# Mutations in a minibinder against a DUF222 domain-containing protein

The target was a DUF222 domain-containing protein from *Actinopolymorpha rutila*.

Target sequence: MTAAALARGELSFKHAQVIAFAVKDLPTWIGPEQRVKAEEYLITWSKRRNPDDVRLLGRALLQYLAPEEWERRLGKELGDAERAAERKRSLRYLANGIPGSETVVIKLPVVEMETLRKMIEALIASDTRPDPDERPLDQKRDSRMRASRSSGWAWPSSC

Starting binder sequence: SLVERARELLEEIRRGGQSRSTLNNIFGDFIMIKEKAESPEEREEIEELFDEFLDVFTEERRRQ

A model of the two together, with the target as the first chain:
Amino acid sequence: MTAAALARGELSFKHAQVIAFAVKDLPTWIGPEQRVKAEEYLITWSKRRNPDDVRLLGRALLQYLAPEEWERRLGKELGDAERAAERKRSLRYLANGIPGSETVVIKLPVVEMETLRKMIEALIASDTRPDPDERPLDQKRDSRMRASRSSGWAWPSSC
Amino acid sequence: SLVERARELLEEIRRGGQSRSTLNNIFGDFIMIKEKAESPEEREEIEELFDEFLDVFTEERRRQ
């Protein structure tokens, strides 16, 4: 269907590539009827949208059709970023212009950094300097937000 | 009505300031409306609204 539209001159080569990738990127349990429907949407949208926008729409379709697969892929991307950070571990001591004082620059994976942060906070809390401002930095992770929506509904499920 | 729902979604996204998650939820709701539309008159009007929605949606996603 995408190839036929390309051959008729209805799609640019770049549009065809983006559409083909988006449909191939759908989970294998997405049936052939739903794959054809997704392909039809993307071809139709390509008539008035550039390839980069069609790519965005393809990702929105993936998230709509397979929210759990989308979440799994996001978790994999975060894990890959964590492994990359692991290879970039470092510890540097820097002079900071203050006698008897040093600045330390530490690069660690987030999990290890969290442990280090807790240790440092405990050490500071045990010393004589009370901190007047204890408001934490805003670090929000809302992985449970739409948890009320059941997985498994797929488009179109009825008819 | 499905057309009124589609207009509400378009108005919502036009207000701006939505998170990526909210934008995707609005997109899914609009797709469901398109799939539910039965009358030819309804489908035609929803398609026009959806074309406008896509312009706003892609603009907002590019900014993020």
């Amino acid at each position: 269907m995408t190839a036929a539209a390309l051959a008729r001159g209805e799609l640019s080569f770049k549009h065809a590539q983006v559409i083909a990738f988006a449909v191939k990127d759908l989970p294998t349990w997405i049936g052939p009827e739903q794959r054809v429907k997704a392909e039809e949407y993307l071809i139709t949208w390509s008539k008035r949208r550039n390839p980069d926008d069609v790519r965005l729409l393809g990702r929105a379709l993936l998230q709509y059709l397979a929210p759990e697969e989308w979440e799994r892929r996001l978790g994999k991307e975060l894990g890959d970023a964590e492994r990359a950070a692991e290879r970039k571990r470092s510890l540097r001591y820097l002079a900071n212009g203050i006698p008897g004082s040093e600045t330390v620059v530490i690069k660690l994976p987030v999990v290890e950094m969290e442990t280090l942060r807790k240790m440092i906070e405990a050490l500071i809390a045990s010393d004589t300097r009370p901190d007047p401002d204890e408001r934490p930095l805003d670090q929000k992770r809302d992985s449970r937000m739409r948890a009320s929506r059941s997985s498994g509904w797929a488009w179109p499920s009825s008819c | 009505s499905l057309v009124e729902r589609a207009r509400e979604l378009l108005e919502e996204i036009r207000r701006g300031g939505q998170s990526r998650s909210t934008l995707n939820n609005i997109f899914g709701d609009f797709i469901m409306i398109k799939e539910k539309a039965e009358s030819p008159e309804e489908r035609e009007e929803i398609e026009e609204l959806f074309d406008e929605f896509l312009d706003v949606f892609t603009e907002e996603r590019r900014r993020q």

All structures and effects described here were computed rather than measured, with each outcome resting on how a predicted interface was rated.

## N25M + F27M

With N25M + F27M, the modelled interaction became much weaker. Binder F27, on helix 2, had rested against target W45, A60 and L61, whereas N25 had no regular partner. The mutant could not be placed reliably. A flexible methionine may have filled this hydrophobic patch less well than a flat ring.

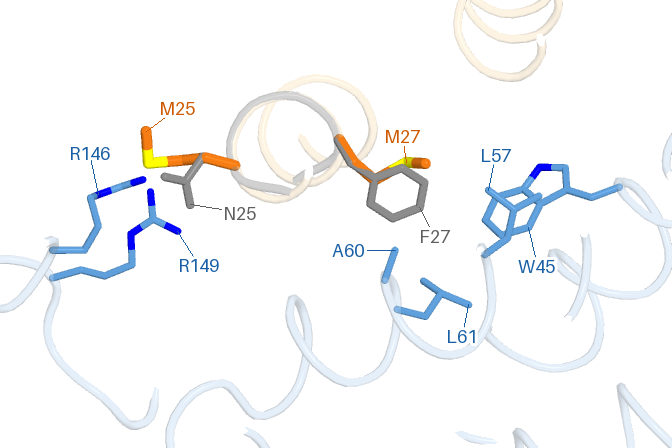
F27M and N25M overlaid on the parent's pose near target W45, L57, A60 and L61, with old side chains gray, new ones orange and target residues blue. In every panel, a dashed line is a polar contact in that particular model; the discussion ignores those that don't recur across predictions.

## F57Y + T58I

F57Y + T58I strengthened the modelled interaction, and this mutant became the parent. On binder helix 3, Y57 kept the phenylalanine's contacts with target L57 and A60 and added L56. I58 still touched target D53 and L57 but also reached R49. Broader packing probably helped, although neither mutation was tested alone.

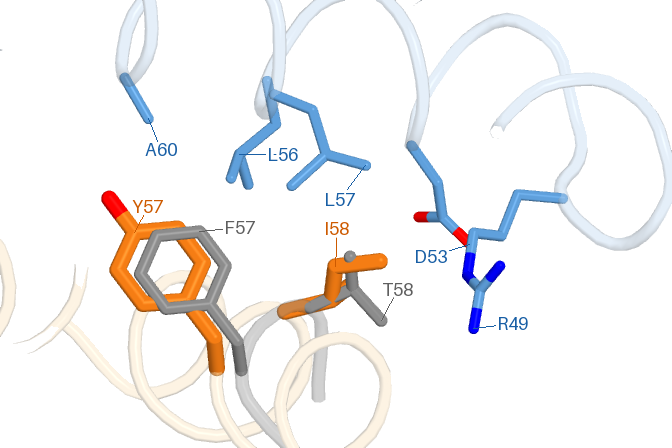
T58I and F57Y beside target R49, D53, L56, L57 and A60.

## N24A + L54F

The modelled interaction weakened sharply with N24A + L54F, and no dependable pose emerged. Binder N24 had hydrogen-bonded to target Q63, which an alanine side chain cannot do. Binder L54 had nestled among target W45, R49 and L57, where a rigid ring may have been too bulky.

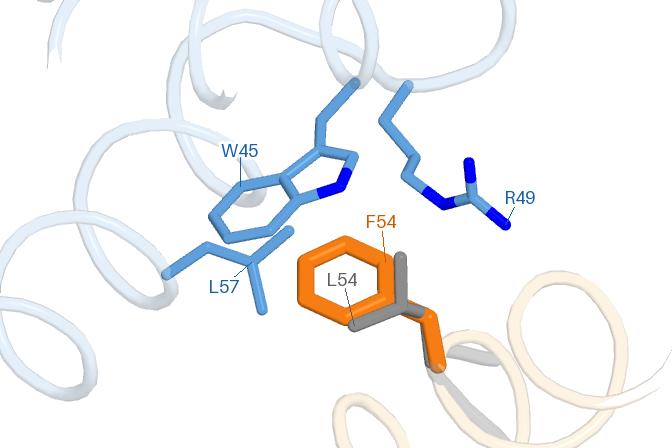
L54F superimposed on the parent's pose, with target W45, R49 and L57.

## F30A + L54N

F30A + L54N also left the modelled interaction far weaker. The binder adopted a different pose, in which both new residues only grazed target W153. Polar asparagine was probably a poor replacement for leucine against target W45 and L57. Binder F30 had made no lasting contact with the target, but may have supported the fold.

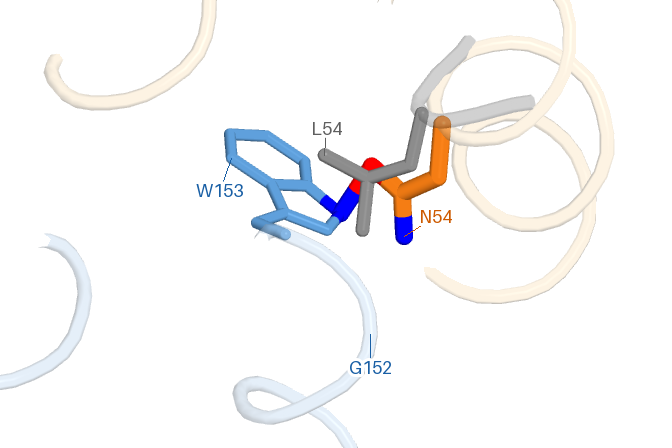
L54N near target G152 and W153, with the parent overlaid on the new pose.

## E35R + R62H

A much weaker modelled interaction followed E35R + R62H. Binder E35 had formed a salt bridge with target K37 and a hydrogen bond with Y41; arginine lay against P67 instead. Binder H62 hydrogen-bonded to target D53 but lacked the arginine's salt bridge there and its packing on L56. Binder K34 also left target Y41. Histidine is short and mostly neutral, so it may have suited the aspartate poorly.

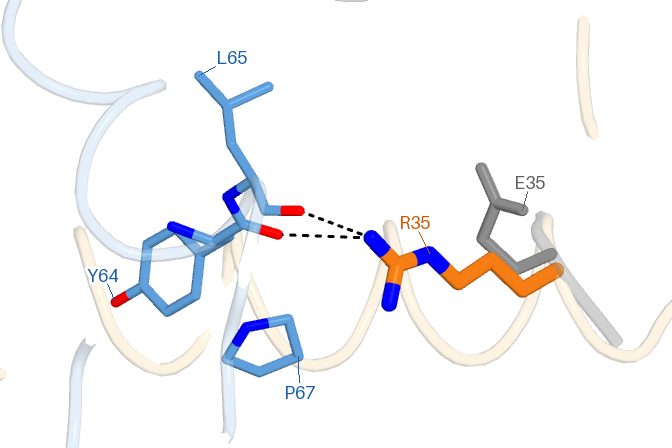
E35R near target Y64, L65 and P67, with the parent overlaid on the new pose.

## G28W + D55Q

G28W + D55Q greatly weakened the modelled interaction. Binder G28 had scarcely met target Y64, whereas tryptophan lay against Y41, L61 and Y64. Contacts shifted around it, with binder I31 leaving target Y64 and binder N24 losing its hydrogen bond to Q63. On helix 3, Q55 replaced the salt bridge to target R49 with a hydrogen bond. Crowding, the lost charge or both may have outweighed the new packing.

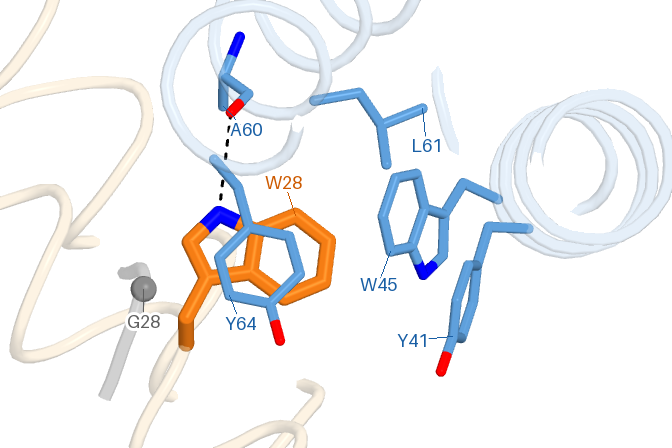
G28W among target Y41, W45, A60, L61 and Y64.

## F50Y + R61L

Under F50Y + R61L, the modelled interaction was weaker. Binder F50 had packed against target W45, while tyrosine hydrogen-bonded to it. Binder L61 only brushed target L56, which the arginine had leaned on. Binder L54 and Y57 also lost target W45 and L56, respectively. New hydrogen bonds from binder N24 to the target backbone apparently did not offset this looser packing.

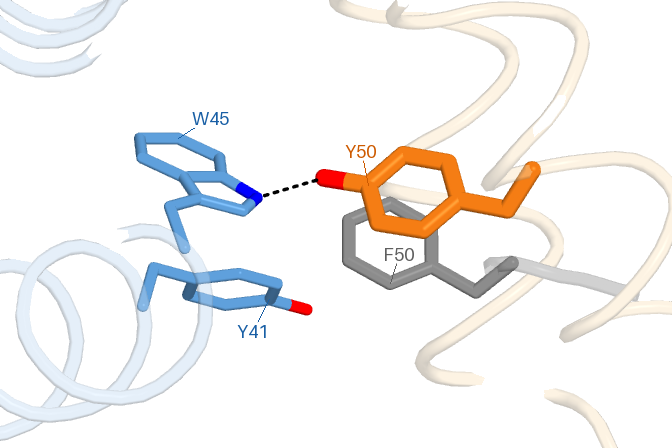
F50Y next to target Y41 and W45.

## G28I + I31M

G28I + I31M left the modelled interaction about as strong as before, and the parent was retained. Binder I28 lay against target Q63 and Y64, while M31 added Y41 to the isoleucine's contacts with W45 and Y64. However, binder K34 and E35 lost their packing on target Y41 and K37, respectively, so gains and losses may have cancelled.

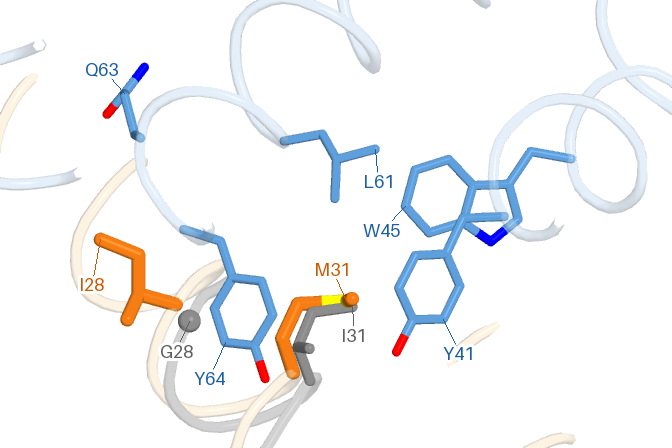
I31M and G28I with target Y41, W45, L61, Q63 and Y64.

## F27Y + G28M + R61E

The combination F27Y + G28M + R61E made the modelled interaction far weaker. Binder Y27 kept target A60 but lost W45 and L61, suggesting that a hydroxyl fitted this nonpolar patch badly. Binder M28 reached target Q63, and E61 still touched L56 despite the reversed charge. The ring's lost packing was a plausible cause, but was not isolated.

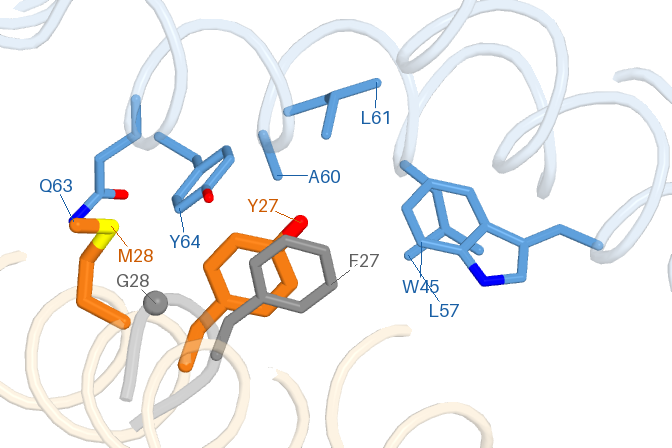
F27Y and G28M facing target W45, L57, A60, L61, Q63 and Y64.

## E35L + R62Y

E35L + R62Y weakened the modelled interaction markedly. Binder L35 gave up the polar contacts with target K37 and Y41 for a glancing touch on Y64. Binder Y62 packed on target D53 and L56 and hydrogen-bonded to D53, but could not form a salt bridge. As with histidine, the missing positive charge may have mattered.

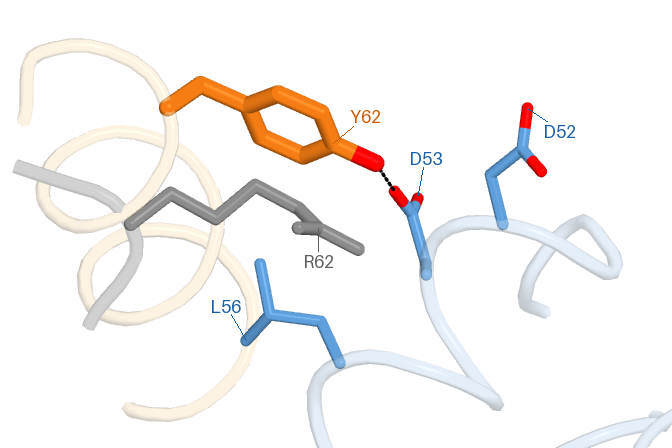
R62Y alongside target D52, D53 and L56.

## F27Y + F50W

For F27Y + F50W, the modelled interaction was far weaker and the pose uncertain. Both binder phenylalanines had rested on target W45, one from helix 2 and the other from helix 3. Larger, more polar rings may have been hard to accommodate around that tryptophan.

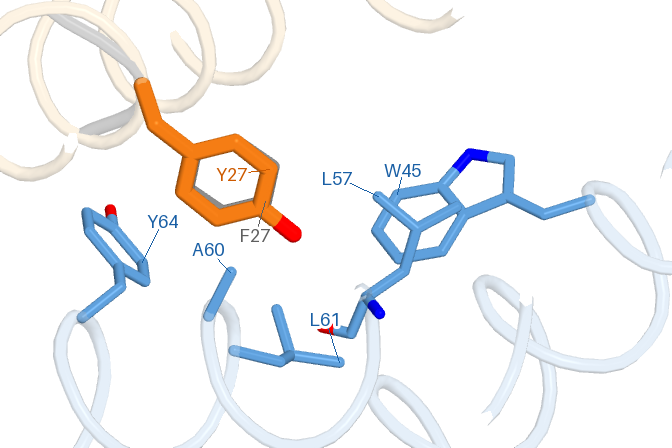
F27Y overlaid on the parent's pose, with target W45, L57, A60, L61 and Y64.

## K34E + Y57N

K34E + Y57N produced a weaker modelled interaction. Binder K34 had packed against target Y41, which glutamate hardly reached. Binder N57 retained none of the tyrosine's contacts with target L56, L57 and A60, and binder R61 shifted from L56 to A60. Shorter polar side chains probably left these hydrophobic surfaces less well covered.

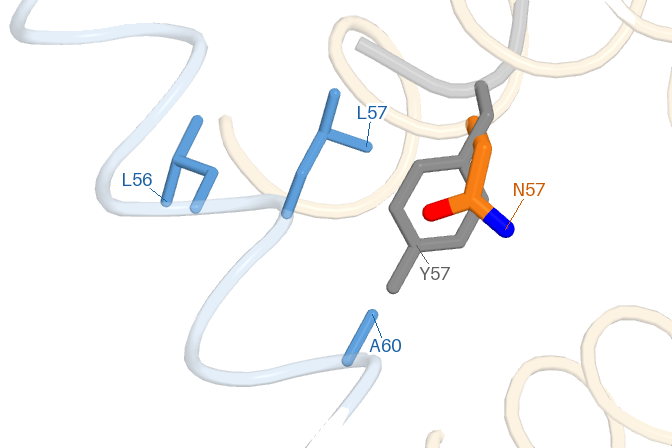
Y57N opposite target L56, L57 and A60.

## I31M + K34L

The modelled interaction grew stronger with I31M + K34L, which became the parent. Binder M31 again extended to target Y41 while keeping W45 and Y64. This time position 34 stayed on Y41, now as leucine, and binder E35 gained a hydrogen bond and packing with target Y64 while easing away from K37. Nonpolar side chains seemed to suit these aromatic residues, though I31M had brought no net gain alongside G28I.

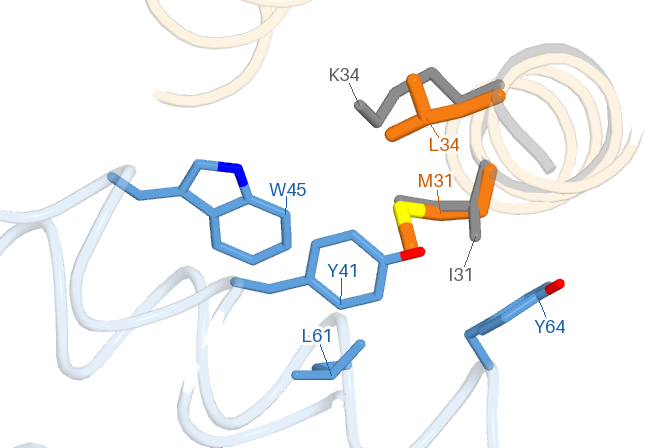
I31M and K34L against target Y41, W45, L61 and Y64.

## N24Q + F27Y + M31D

N24Q + F27Y + M31D gave a much weaker modelled interaction, without a reliable pose. Binder M31 had lain against target Y41, W45 and Y64, an unlikely setting for a short, charged aspartate. The mutant also added a hydroxyl to binder F27 and lengthened the binder residue bonded to target Q63, so the cause remained ambiguous.

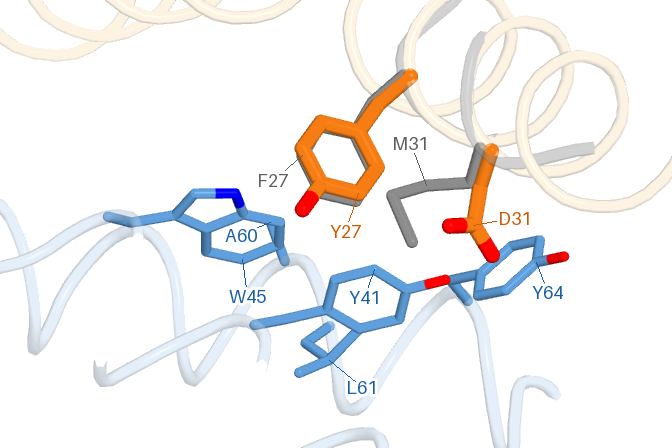
F27Y and M31D superimposed on the parent's pose, near target Y41, W45, A60, L61 and Y64.

## N24D + G28H

Little changed in the modelled interaction with N24D + G28H, and the parent stayed. Binder D24 touched target Q63 without the asparagine's hydrogen bond, suggesting that this bond was dispensable. Binder H28 gained packing against target Y64, while binder F27 lost W45.

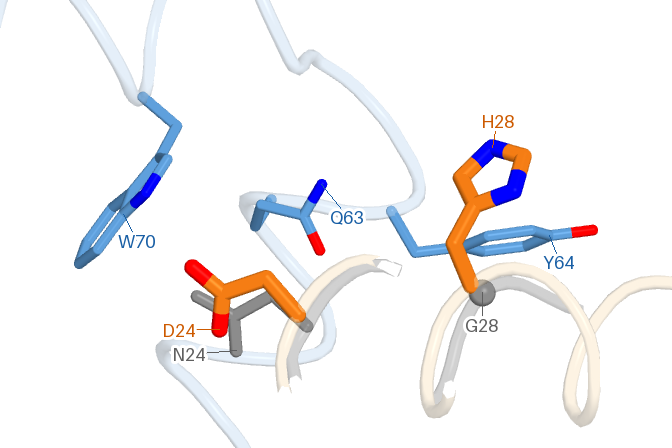
N24D and G28H near target Q63, Y64 and W70.

## E35K + E60L + R61Y

E35K + E60L + R61Y yielded a stronger modelled interaction and was carried forward as the parent. Binder K35 lost the glutamate's hydrogen bonds to target Y41 and Y64, and position 60 had no regular partner before or after. Binder Y61 packed on target L56, as arginine had, and a broad ring may have covered it better. Binder F27 regained target L61, but binder N24 lost its hydrogen bond and I58 left target R49. These contacts did not clearly explain the gain.

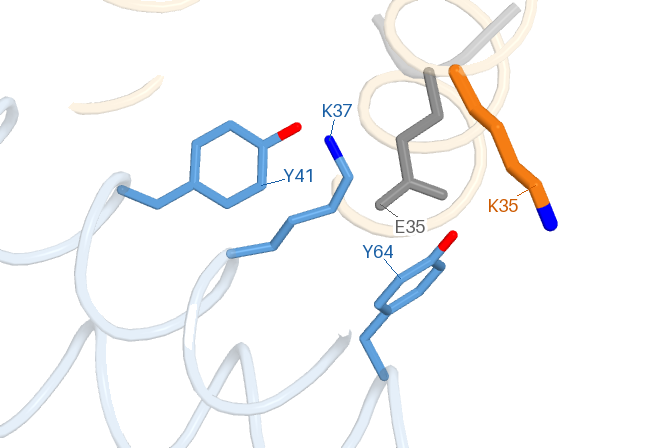
E35K with target K37, Y41 and Y64.

## K35E + E48R

K35E + E48R made no appreciable difference to the modelled interaction and was not kept. Binder E35 recovered its hydrogen bonds to target Y41 and Y64, while binder F27 lost target L61. Binder position 48 stayed out of regular contact. This suggested that the preceding gain owed more to E60L or R61Y than to E35K.

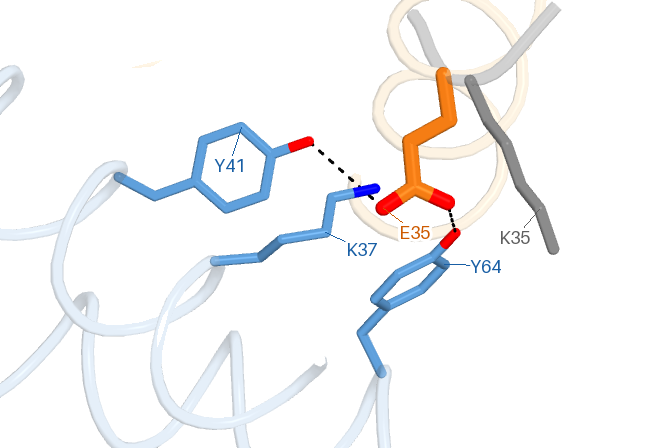
K35E beside target K37, Y41 and Y64.

## L2N + G28H + K35E

With L2N + G28H + K35E, the modelled interaction remained roughly level, so the parent stood. Binder position 2, on helix 1, had no lasting target contact in either form. Binder H28 packed against target Y64, and E35 bonded to target K37, Y41 and Y64, but binder F27 again lost target L61. Extra contacts in this region brought no evident benefit.

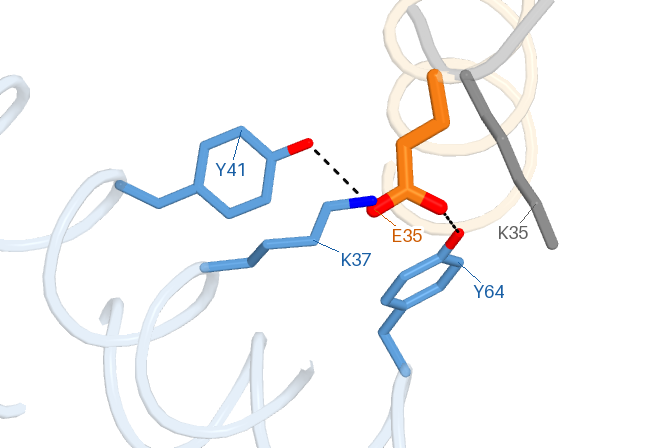
K35E shown with target K37, Y41 and Y64.

## The final design and what the target favored

The best design carried I31M + K34L + E35K + F57Y + T58I + E60L + R61Y. Its modelled interaction was far stronger than that of the starting binder, and its interface was predicted with confidence.

Final binder sequence: SLVERARELLEEIRRGGQSRSTLNNIFGDFMMILKKAESPEEREEIEELFDEFLDVYIELYRRQ

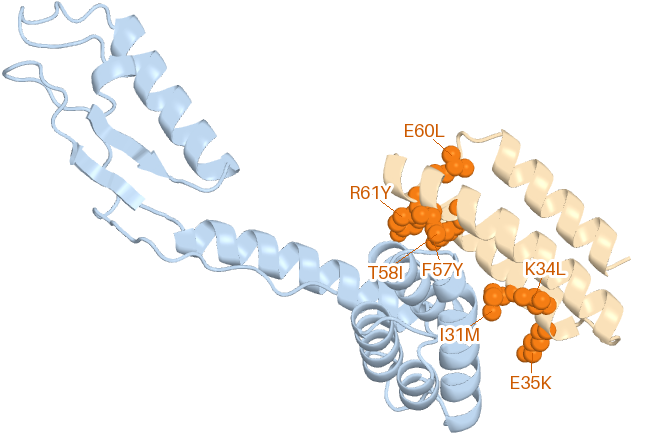
The final complex, with the target pale blue, the binder pale orange and side chains that differ from the start as orange spheres.

Because mutations always came in groups, the preferences at individual positions remain inferences. The predictions favored a hydrophobic core, with binder F27, F50 and L54 gathered around target W45, and M31 and M32 against Y64. Leucine at binder position 34 accompanied a gain, although it made no steady contact in the final model. Along helix 3, they favored large aromatic or aliphatic side chains, Y57, I58 and Y61, over target L56, L57 and A60.

Beside this core, the favored designs kept complementary charges, with binder D51 and D55 facing target R48 and R49, and binder R62 facing D53. Position 35 accepted glutamate or lysine, and position 28 tolerated isoleucine or histidine without net gain. The predictions argued against replacing F27, F50 or L54, even conservatively, against small polar residues at 31 or 57 and tryptophan at 28, and against removing the charge at 55 or 62.